The target is a cysteine methyltransferase from candidate phyla bacteria, possibly a single domain of it: MGLFDDIREVVRKIPKGKVSTYGDIAAMVGTTDARKAGWALHGNQDKTIPCHRVVKKDGTLAKNFSLGGWDEQQKLLEADGVVFTTDHQVDMETYRWNGGR

The starting design is a 76-residue minibinder: SEEEEEERYLEEFAELVSDFSLSEARILLRILKIWLENNEDNPELKRDVRLTKLYVAVLLGQIEVMEDEEEEEQQQ

The site combines a helical face of the target, carrying Phe4, Arg35, Trp39, His42 and Gly43, with loops carrying Gln45, Lys56, Lys57 and Ala62 through Asn64. The binder meets it with its first and third helices. All structures and binding effects here are model predictions, not experimental findings. Mutations are always in the binder, and each variant is built on and compared with the running best.

## Positions 57 and 64

Binder Ala57 grazes the target's His42 and Gly43. Binder Glu64 forms a salt bridge with target Lys56 and hydrogen bonds to the Lys63–Asn64 loop. What happens to binding with p.Ala57Thr and p.Glu64Tyr?

It likely drops sharply, and no reliable complex emerges. Tyrosine lacks glutamate's charge and compact pair of hydrogen-bond acceptors, a plausible cause, though threonine may contribute.

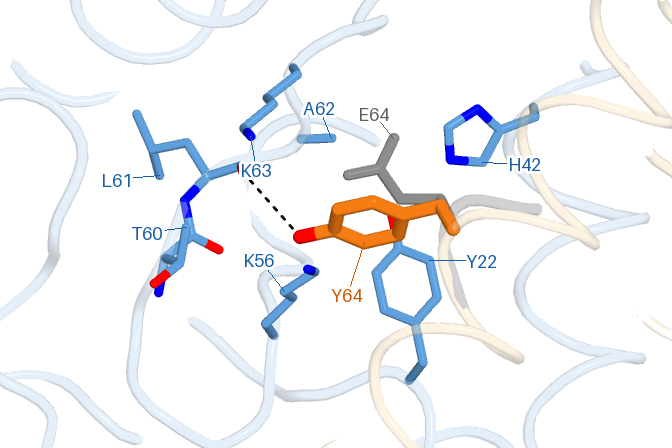
The p.Glu64Tyr mutation near target Lys56, Ala62 and Lys63, with the old side chain gray, the new one orange and target residues blue. Each close-up shows one of several predicted models, with close polar atoms joined by dashes; some don't hold up in repeat predictions, and the text doesn't count them.

## Positions 68 and 72

Binder Asp68 touches target Lys56 and hydrogen bonds to the Lys57 backbone, while binder Glu72 pairs with that lysine's charge. Do p.Asp68Leu and p.Glu72Tyr improve, impair or maintain binding?

They likely impair it severely, leaving the binder's placement uncertain. Removing two acids beside two lysines probably costs electrostatic attraction.

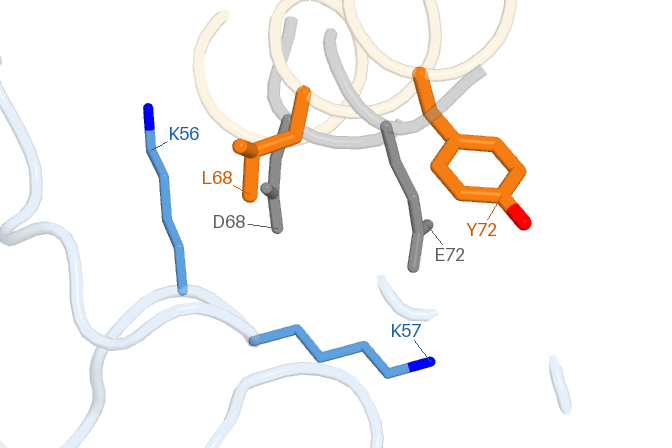
The p.Asp68Leu and p.Glu72Tyr mutations beside target Lys56 and Lys57.

## Positions 57 and 62

Binder Gln62 rests against target Arg35 and Trp39, hydrogen bonding to the latter, while Ala57 makes only glancing contact. Would p.Ala57Leu with p.Gln62Leu disrupt binding?

Yes, binding is predicted to weaken, with no dependable pose. Leucine cannot supply the side-chain hydrogen bond at 62 and might crowd position 57.

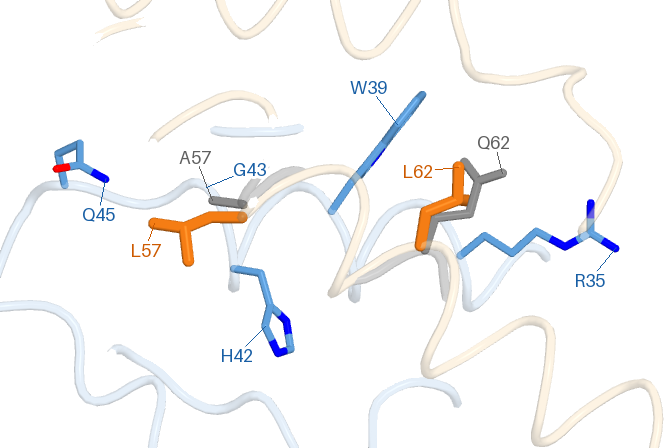
The p.Gln62Leu and p.Ala57Leu mutations near target Arg35, Trp39, His42 and Gly43.

## Positions 11 and 64

Binder Glu11 lies against target Phe4, and Glu64 holds the loop around target Asn64. What happens to binding with p.Glu11Arg and p.Glu64Asp?

It likely goes down, and the model cannot settle on a complex. Aspartate keeps the charge but may be too short to reach the loop. The charge reversal at 11 could also be responsible.

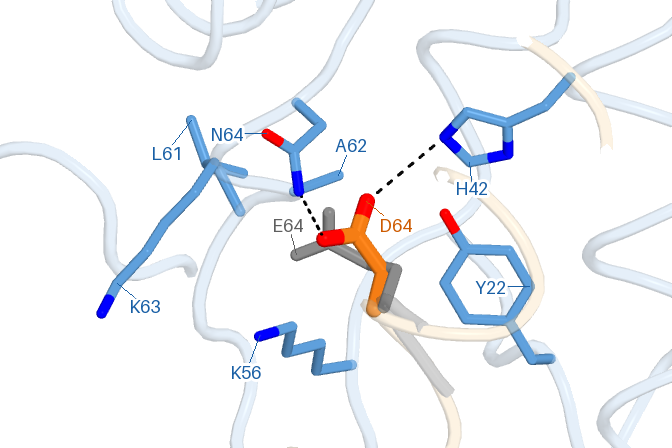
The p.Glu64Asp mutation near target Lys56, Lys63 and Asn64.

## Positions 10 and 17

Binder Leu10 just brushes target Phe4 and Gly43, and binder Val17 has no consistent partner on the target. Do p.Leu10Met and p.Val17Ile improve, impair or maintain binding?

They likely improve it greatly, and both enter the running best. Met10 settles against target Gly43, and binder Glu64 gains contact with target His42. Flexible, unbranched methionine may reach the flat surface a glycine leaves exposed. Ile17 stays clear of the target but could help the binder's own packing, so neither earns sole credit.

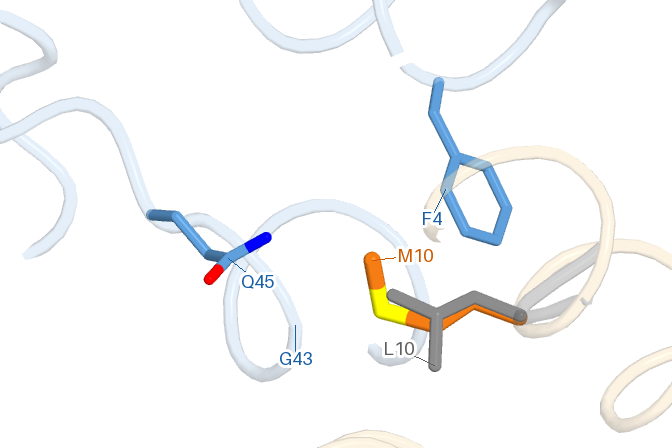
The p.Leu10Met mutation near target Phe4, Gly43 and Gln45.

## Positions 62 and 68

Binder Gln62 hydrogen bonds to target Trp39, and Asp68 to the backbone of target Lys57. Would p.Gln62Leu with p.Asp68Glu disrupt binding?

Yes, the prediction is weaker binding. Glu68 keeps aspartate's contacts, whereas Leu62 touches target Arg35 and Trp39 without a hydrogen bond. Binder Glu69 gains a salt bridge to Arg35, but binder Ser18 loses its backbone bond there. The missing polar links may outweigh the gain.

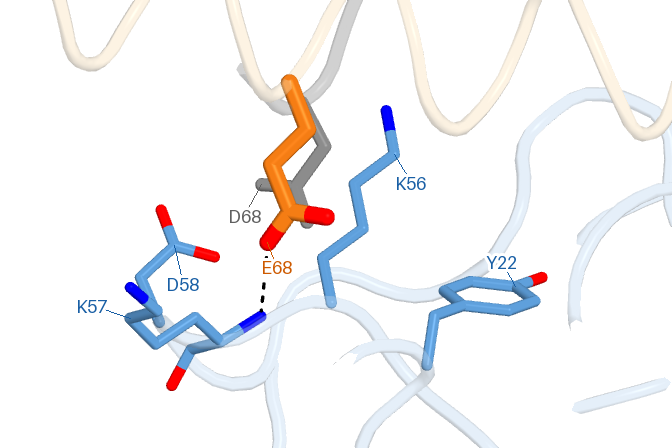
The p.Asp68Glu mutation near target Tyr22, Lys56 and Lys57.

## Positions 10 and 75

Binder Met10 covers target Gly43, while Gln75, near the binder's end, makes no lasting contact. What happens to binding with p.Met10Ile and p.Gln75His?

It likely goes down. Ile10 contacts target Phe4 instead of Gly43, and His75 stays off the target. The shorter, branched isoleucine may lack methionine's reach.

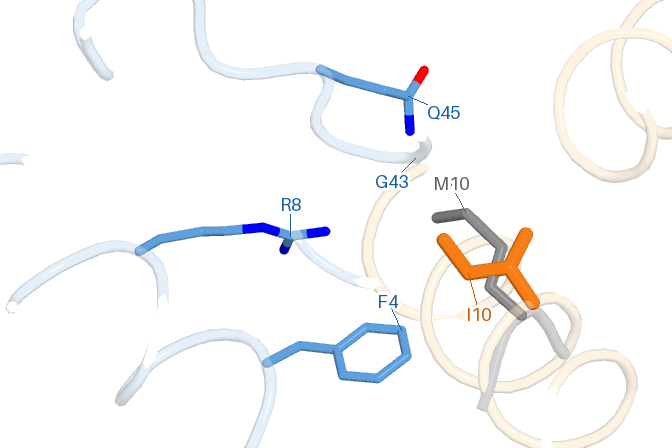
The p.Met10Ile mutation near target Phe4 and Gly43.

## Positions 11 and 57

Binder Glu11 leans on target Phe4, and Ala57 skims target His42 and Gly43. Do p.Glu11Arg and p.Ala57Gly improve, impair or maintain binding?

They likely impair it badly. The contacts hardly change and so offer no explanation. Glycine may loosen the third helix, or arginine may be unwelcome near target Arg8.

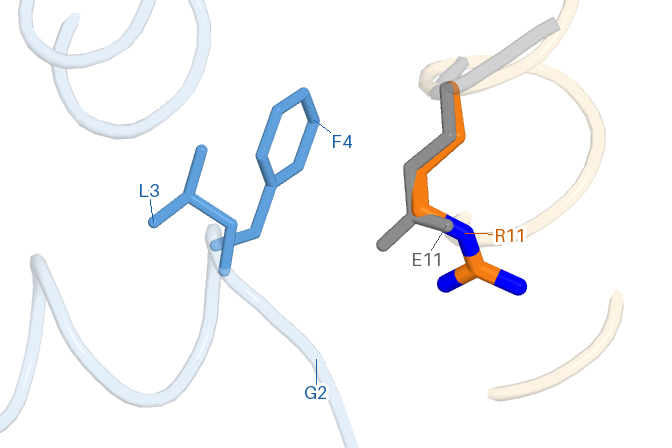
The p.Glu11Arg mutation beside target Gly2, Leu3 and Phe4.

## Positions 11 and 50

Binder Arg50 hydrogen bonds to target Gln45, and Glu11 touches target Phe4. Would p.Glu11Tyr with p.Arg50Ala disrupt binding?

Yes, a large loss is predicted. Tyr11 still meets Phe4, but Ala50 cannot reach Gln45, and binder Leu54 loses contact with it too. Releasing this edge of the site is a plausible cause.

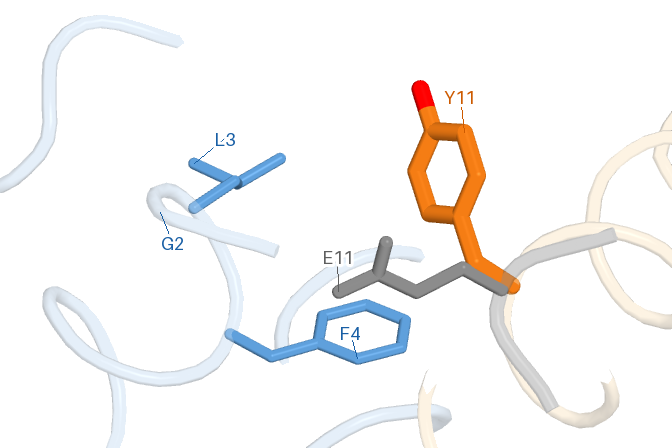
The p.Glu11Tyr mutation beside target Leu3 and Phe4.

## Positions 58 and 72

Binder Val58 sits against target Trp39, and Glu72 forms a salt bridge with target Lys57. What happens to binding with p.Val58Ile and p.Glu72Asp?

It likely stays put, and the running best is unchanged. Ile58 keeps Trp39 and adds target Phe4, while Asp72 retains the salt bridge. Both preserve the original chemistry, which may be why they are tolerated.

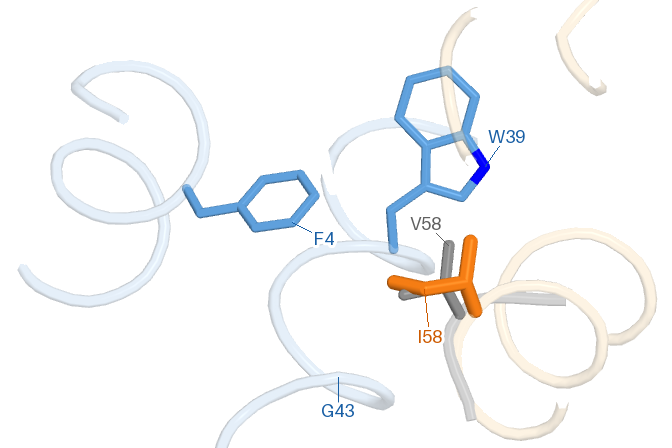
The p.Val58Ile mutation near target Phe4, Trp39 and Gly43.

## Positions 64 and 72

Binder Glu64 and Glu72 pair with target Lys56 and Lys57, respectively. Do p.Glu64Arg and p.Glu72Lys improve, impair or maintain binding?

They likely impair it severely, and no credible pose remains. Positive side chains facing both lysines would be expected to turn attraction into repulsion.

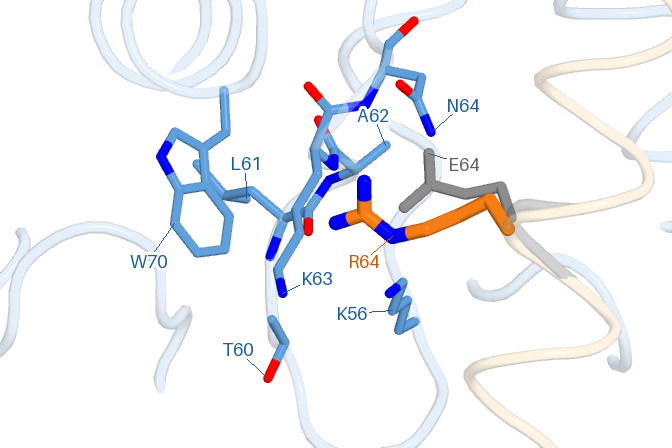
The p.Glu64Arg mutation near target Lys56, Lys63 and Asn64, with the variant laid onto the earlier design's pose.

## Positions 10 and 71

Binder Met10 lies on target Gly43, and binder Glu71 has no regular contact. Would p.Met10Val with p.Glu71Ala disrupt binding?

Yes, modelled binding weakens, even though binder Glu69 gains a salt bridge to target Arg35. Ala71 stays off the target, and Val10 only grazes Phe4. As with isoleucine, losing Gly43 suggests that length matters here.

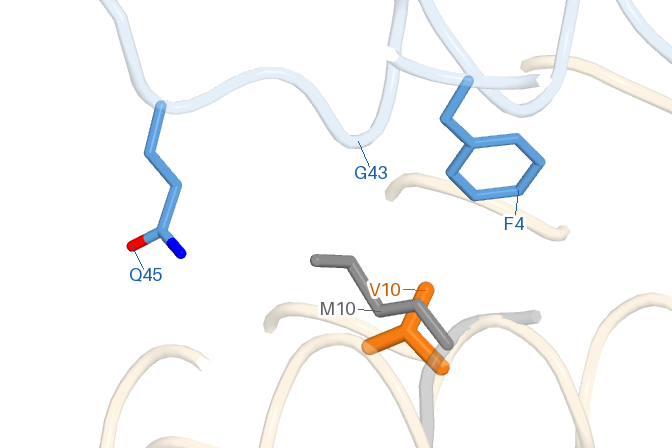
The p.Met10Val mutation near target Phe4 and Gly43.

## Positions 57 and 68

Binder Ala57 lightly touches target His42 and Gly43, while Asp68 meets target Lys56 and the Lys57 backbone. What happens to binding with p.Ala57Asn and p.Asp68Glu?

It likely goes up, and both mutations join the running best. The contacts do not explain why: both residues keep the same partners, and binder Glu72 actually loses its salt bridge. Glu68 also appeared in a weaker variant alongside Leu62, which casts suspicion on that leucine without showing which mutation helps here.

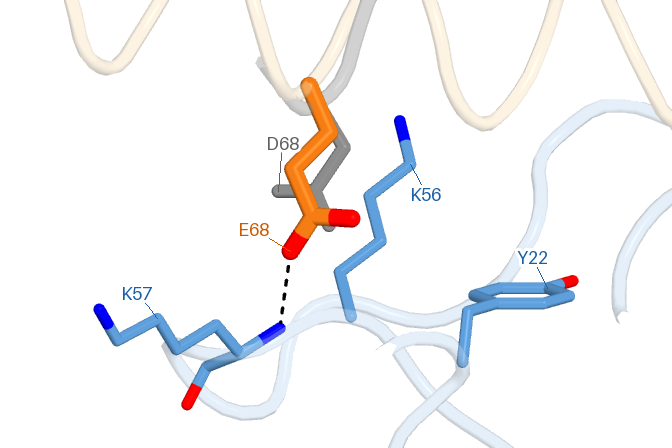
The p.Asp68Glu mutation beside target Tyr22, Lys56 and Lys57.

## Positions 60 and 68

Binder Leu60 rests on target Asn64, and Glu68 bonds to the backbone of target Lys57. Do p.Leu60Pro and p.Glu68Ser improve, impair or maintain binding?

They likely impair it heavily, with no trustworthy complex. Proline could distort the third helix, and serine gives up both reach and charge.

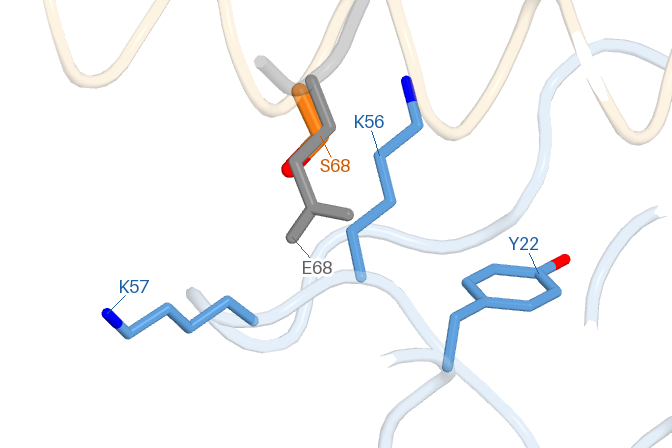
The p.Glu68Ser mutation near target Lys56 and Lys57.

## Positions 11 and 62

Binder Glu11 contacts target Phe4, while Gln62 touches target Arg35 and hydrogen bonds to Trp39. Would p.Glu11Val with p.Gln62His disrupt binding?

No, predicted binding looks undisturbed, and the running best stands. Val11 touches target Met1 and Phe4. His62 lets go of Arg35 but keeps the Trp39 hydrogen bond, suggesting that this bond matters more than glutamine itself.

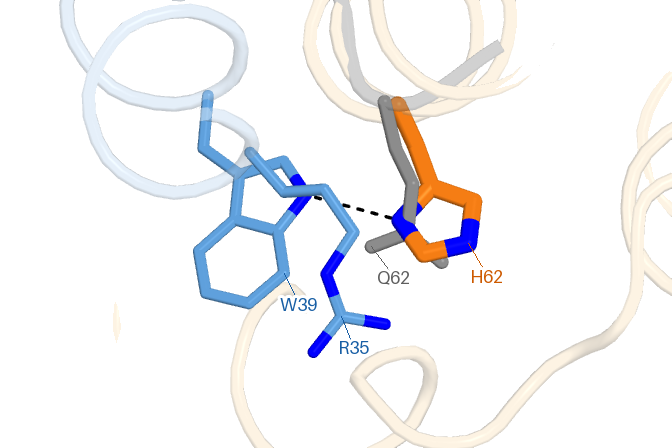
The p.Gln62His mutation beside target Arg35 and Trp39.

## Positions 11 and 68

Binder Glu11 sits on target Phe4, and Glu68 engages target Lys56 and Lys57. What happens to binding with p.Glu11Pro and p.Glu68Met?

It likely falls steeply. Met68 still touches Lys56 but loses the Lys57 backbone bond. Pro11 keeps Phe4 yet may bend the first helix, and binder Arg50 and Leu54 both release target Gln45. Either mutation could be at fault.

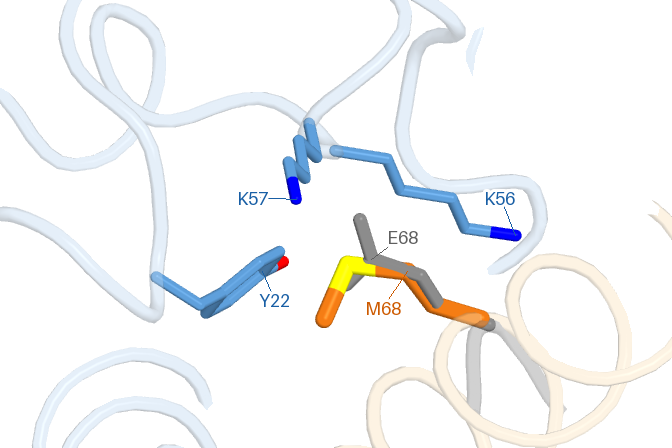
The p.Glu68Met mutation near target Lys56 and Lys57.

## Positions 14 and 18

Binder Ala14 and Ser18, one helical turn apart, both lie against target Trp39. Do p.Ala14Phe and p.Ser18Tyr improve, impair or maintain binding?

They likely impair it drastically, and the binder finds no convincing position. Two aromatic rings probably cannot fit where small side chains let the helix approach the tryptophan.

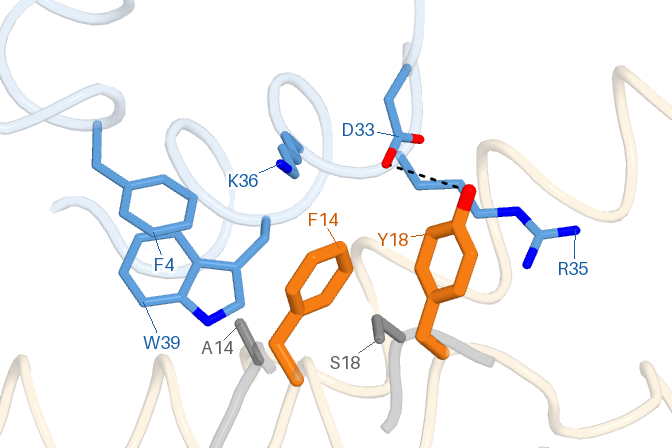
The p.Ala14Phe and p.Ser18Tyr mutations near target Phe4, Arg35, Lys36 and Trp39.

## Positions 57 and 62

Binder Asn57 brushes target His42 and Gly43, and Gln62 contacts target Arg35 and Trp39. Would p.Asn57Ser with p.Gln62Glu disrupt binding?

Yes, a large drop is predicted, with the pose unresolved. Glutamate can accept hydrogen bonds, but its charge may be costly to bury here. Serine could also undo whatever asparagine contributes.

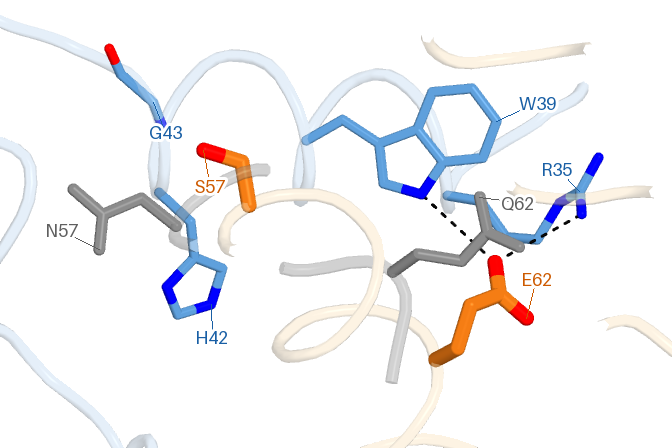
The p.Gln62Glu and p.Asn57Ser mutations near target Arg35, Trp39, His42 and Gly43.

## Positions 14 and 18

Binder Ala14 and Ser18 present small side chains to target Trp39. What happens to binding with p.Ala14Trp and p.Ser18Glu?

It likely plunges, and no reliable complex forms in the model. Both residues grow, so crowding is again the simplest inference.

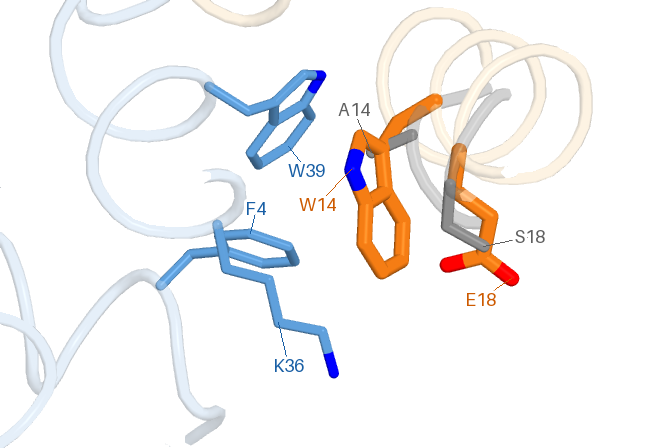
The p.Ala14Trp and p.Ser18Glu mutations near target Phe4, Lys36 and Trp39.

## What the target wants

The best design overall carries p.Leu10Met, p.Val17Ile, p.Ala57Asn and p.Asp68Glu. It has a confidently modelled interface and is predicted to bind far better than the start: SEEEEEERYMEEFAELISDFSLSEARILLRILKIWLENNEDNPELKRDVRLTKLYVNVLLGQIEVMEEEEEEEQQQ

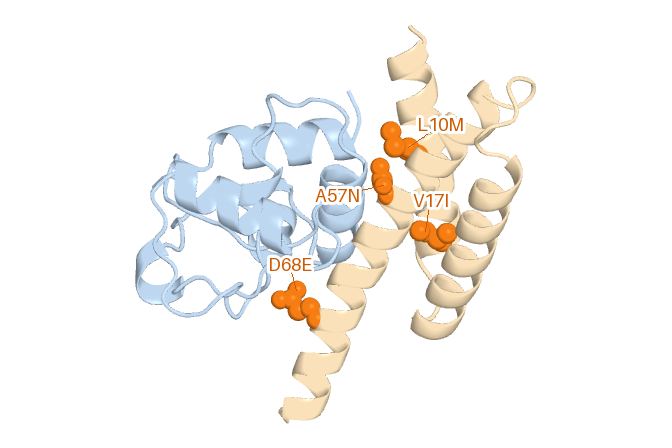
The final complex, with the target pale blue, the binder pale orange and side chains that differ from the start as orange spheres.

On the helical face, the predictions favor a long, flexible methionine at binder position 10 over target Gly43. Around target Trp39, they favor small residues at binder positions 14 and 18, valine or isoleucine at 58, and a neutral hydrogen-bonding side chain, glutamine or histidine, at 62. Binder Val65 and Met66, never varied, add nonpolar contact with target Arg35.

At the loops, they favor glutamate at binder positions 64 and 68, facing target Lys56, Lys57 and the Lys63–Asn64 backbone, and arginine at 50 for target Gln45. Ile17 and Asn57 belong to the preferred combination, though their roles are unclear.

The predictions disfavor bulk at 14 and 18, shorter branched residues at 10, positive or nonpolar replacements for the acids facing the lysines, and proline or glycine within the contacting helices. Since every variant changes two positions, these preferences remain inferences from pairs.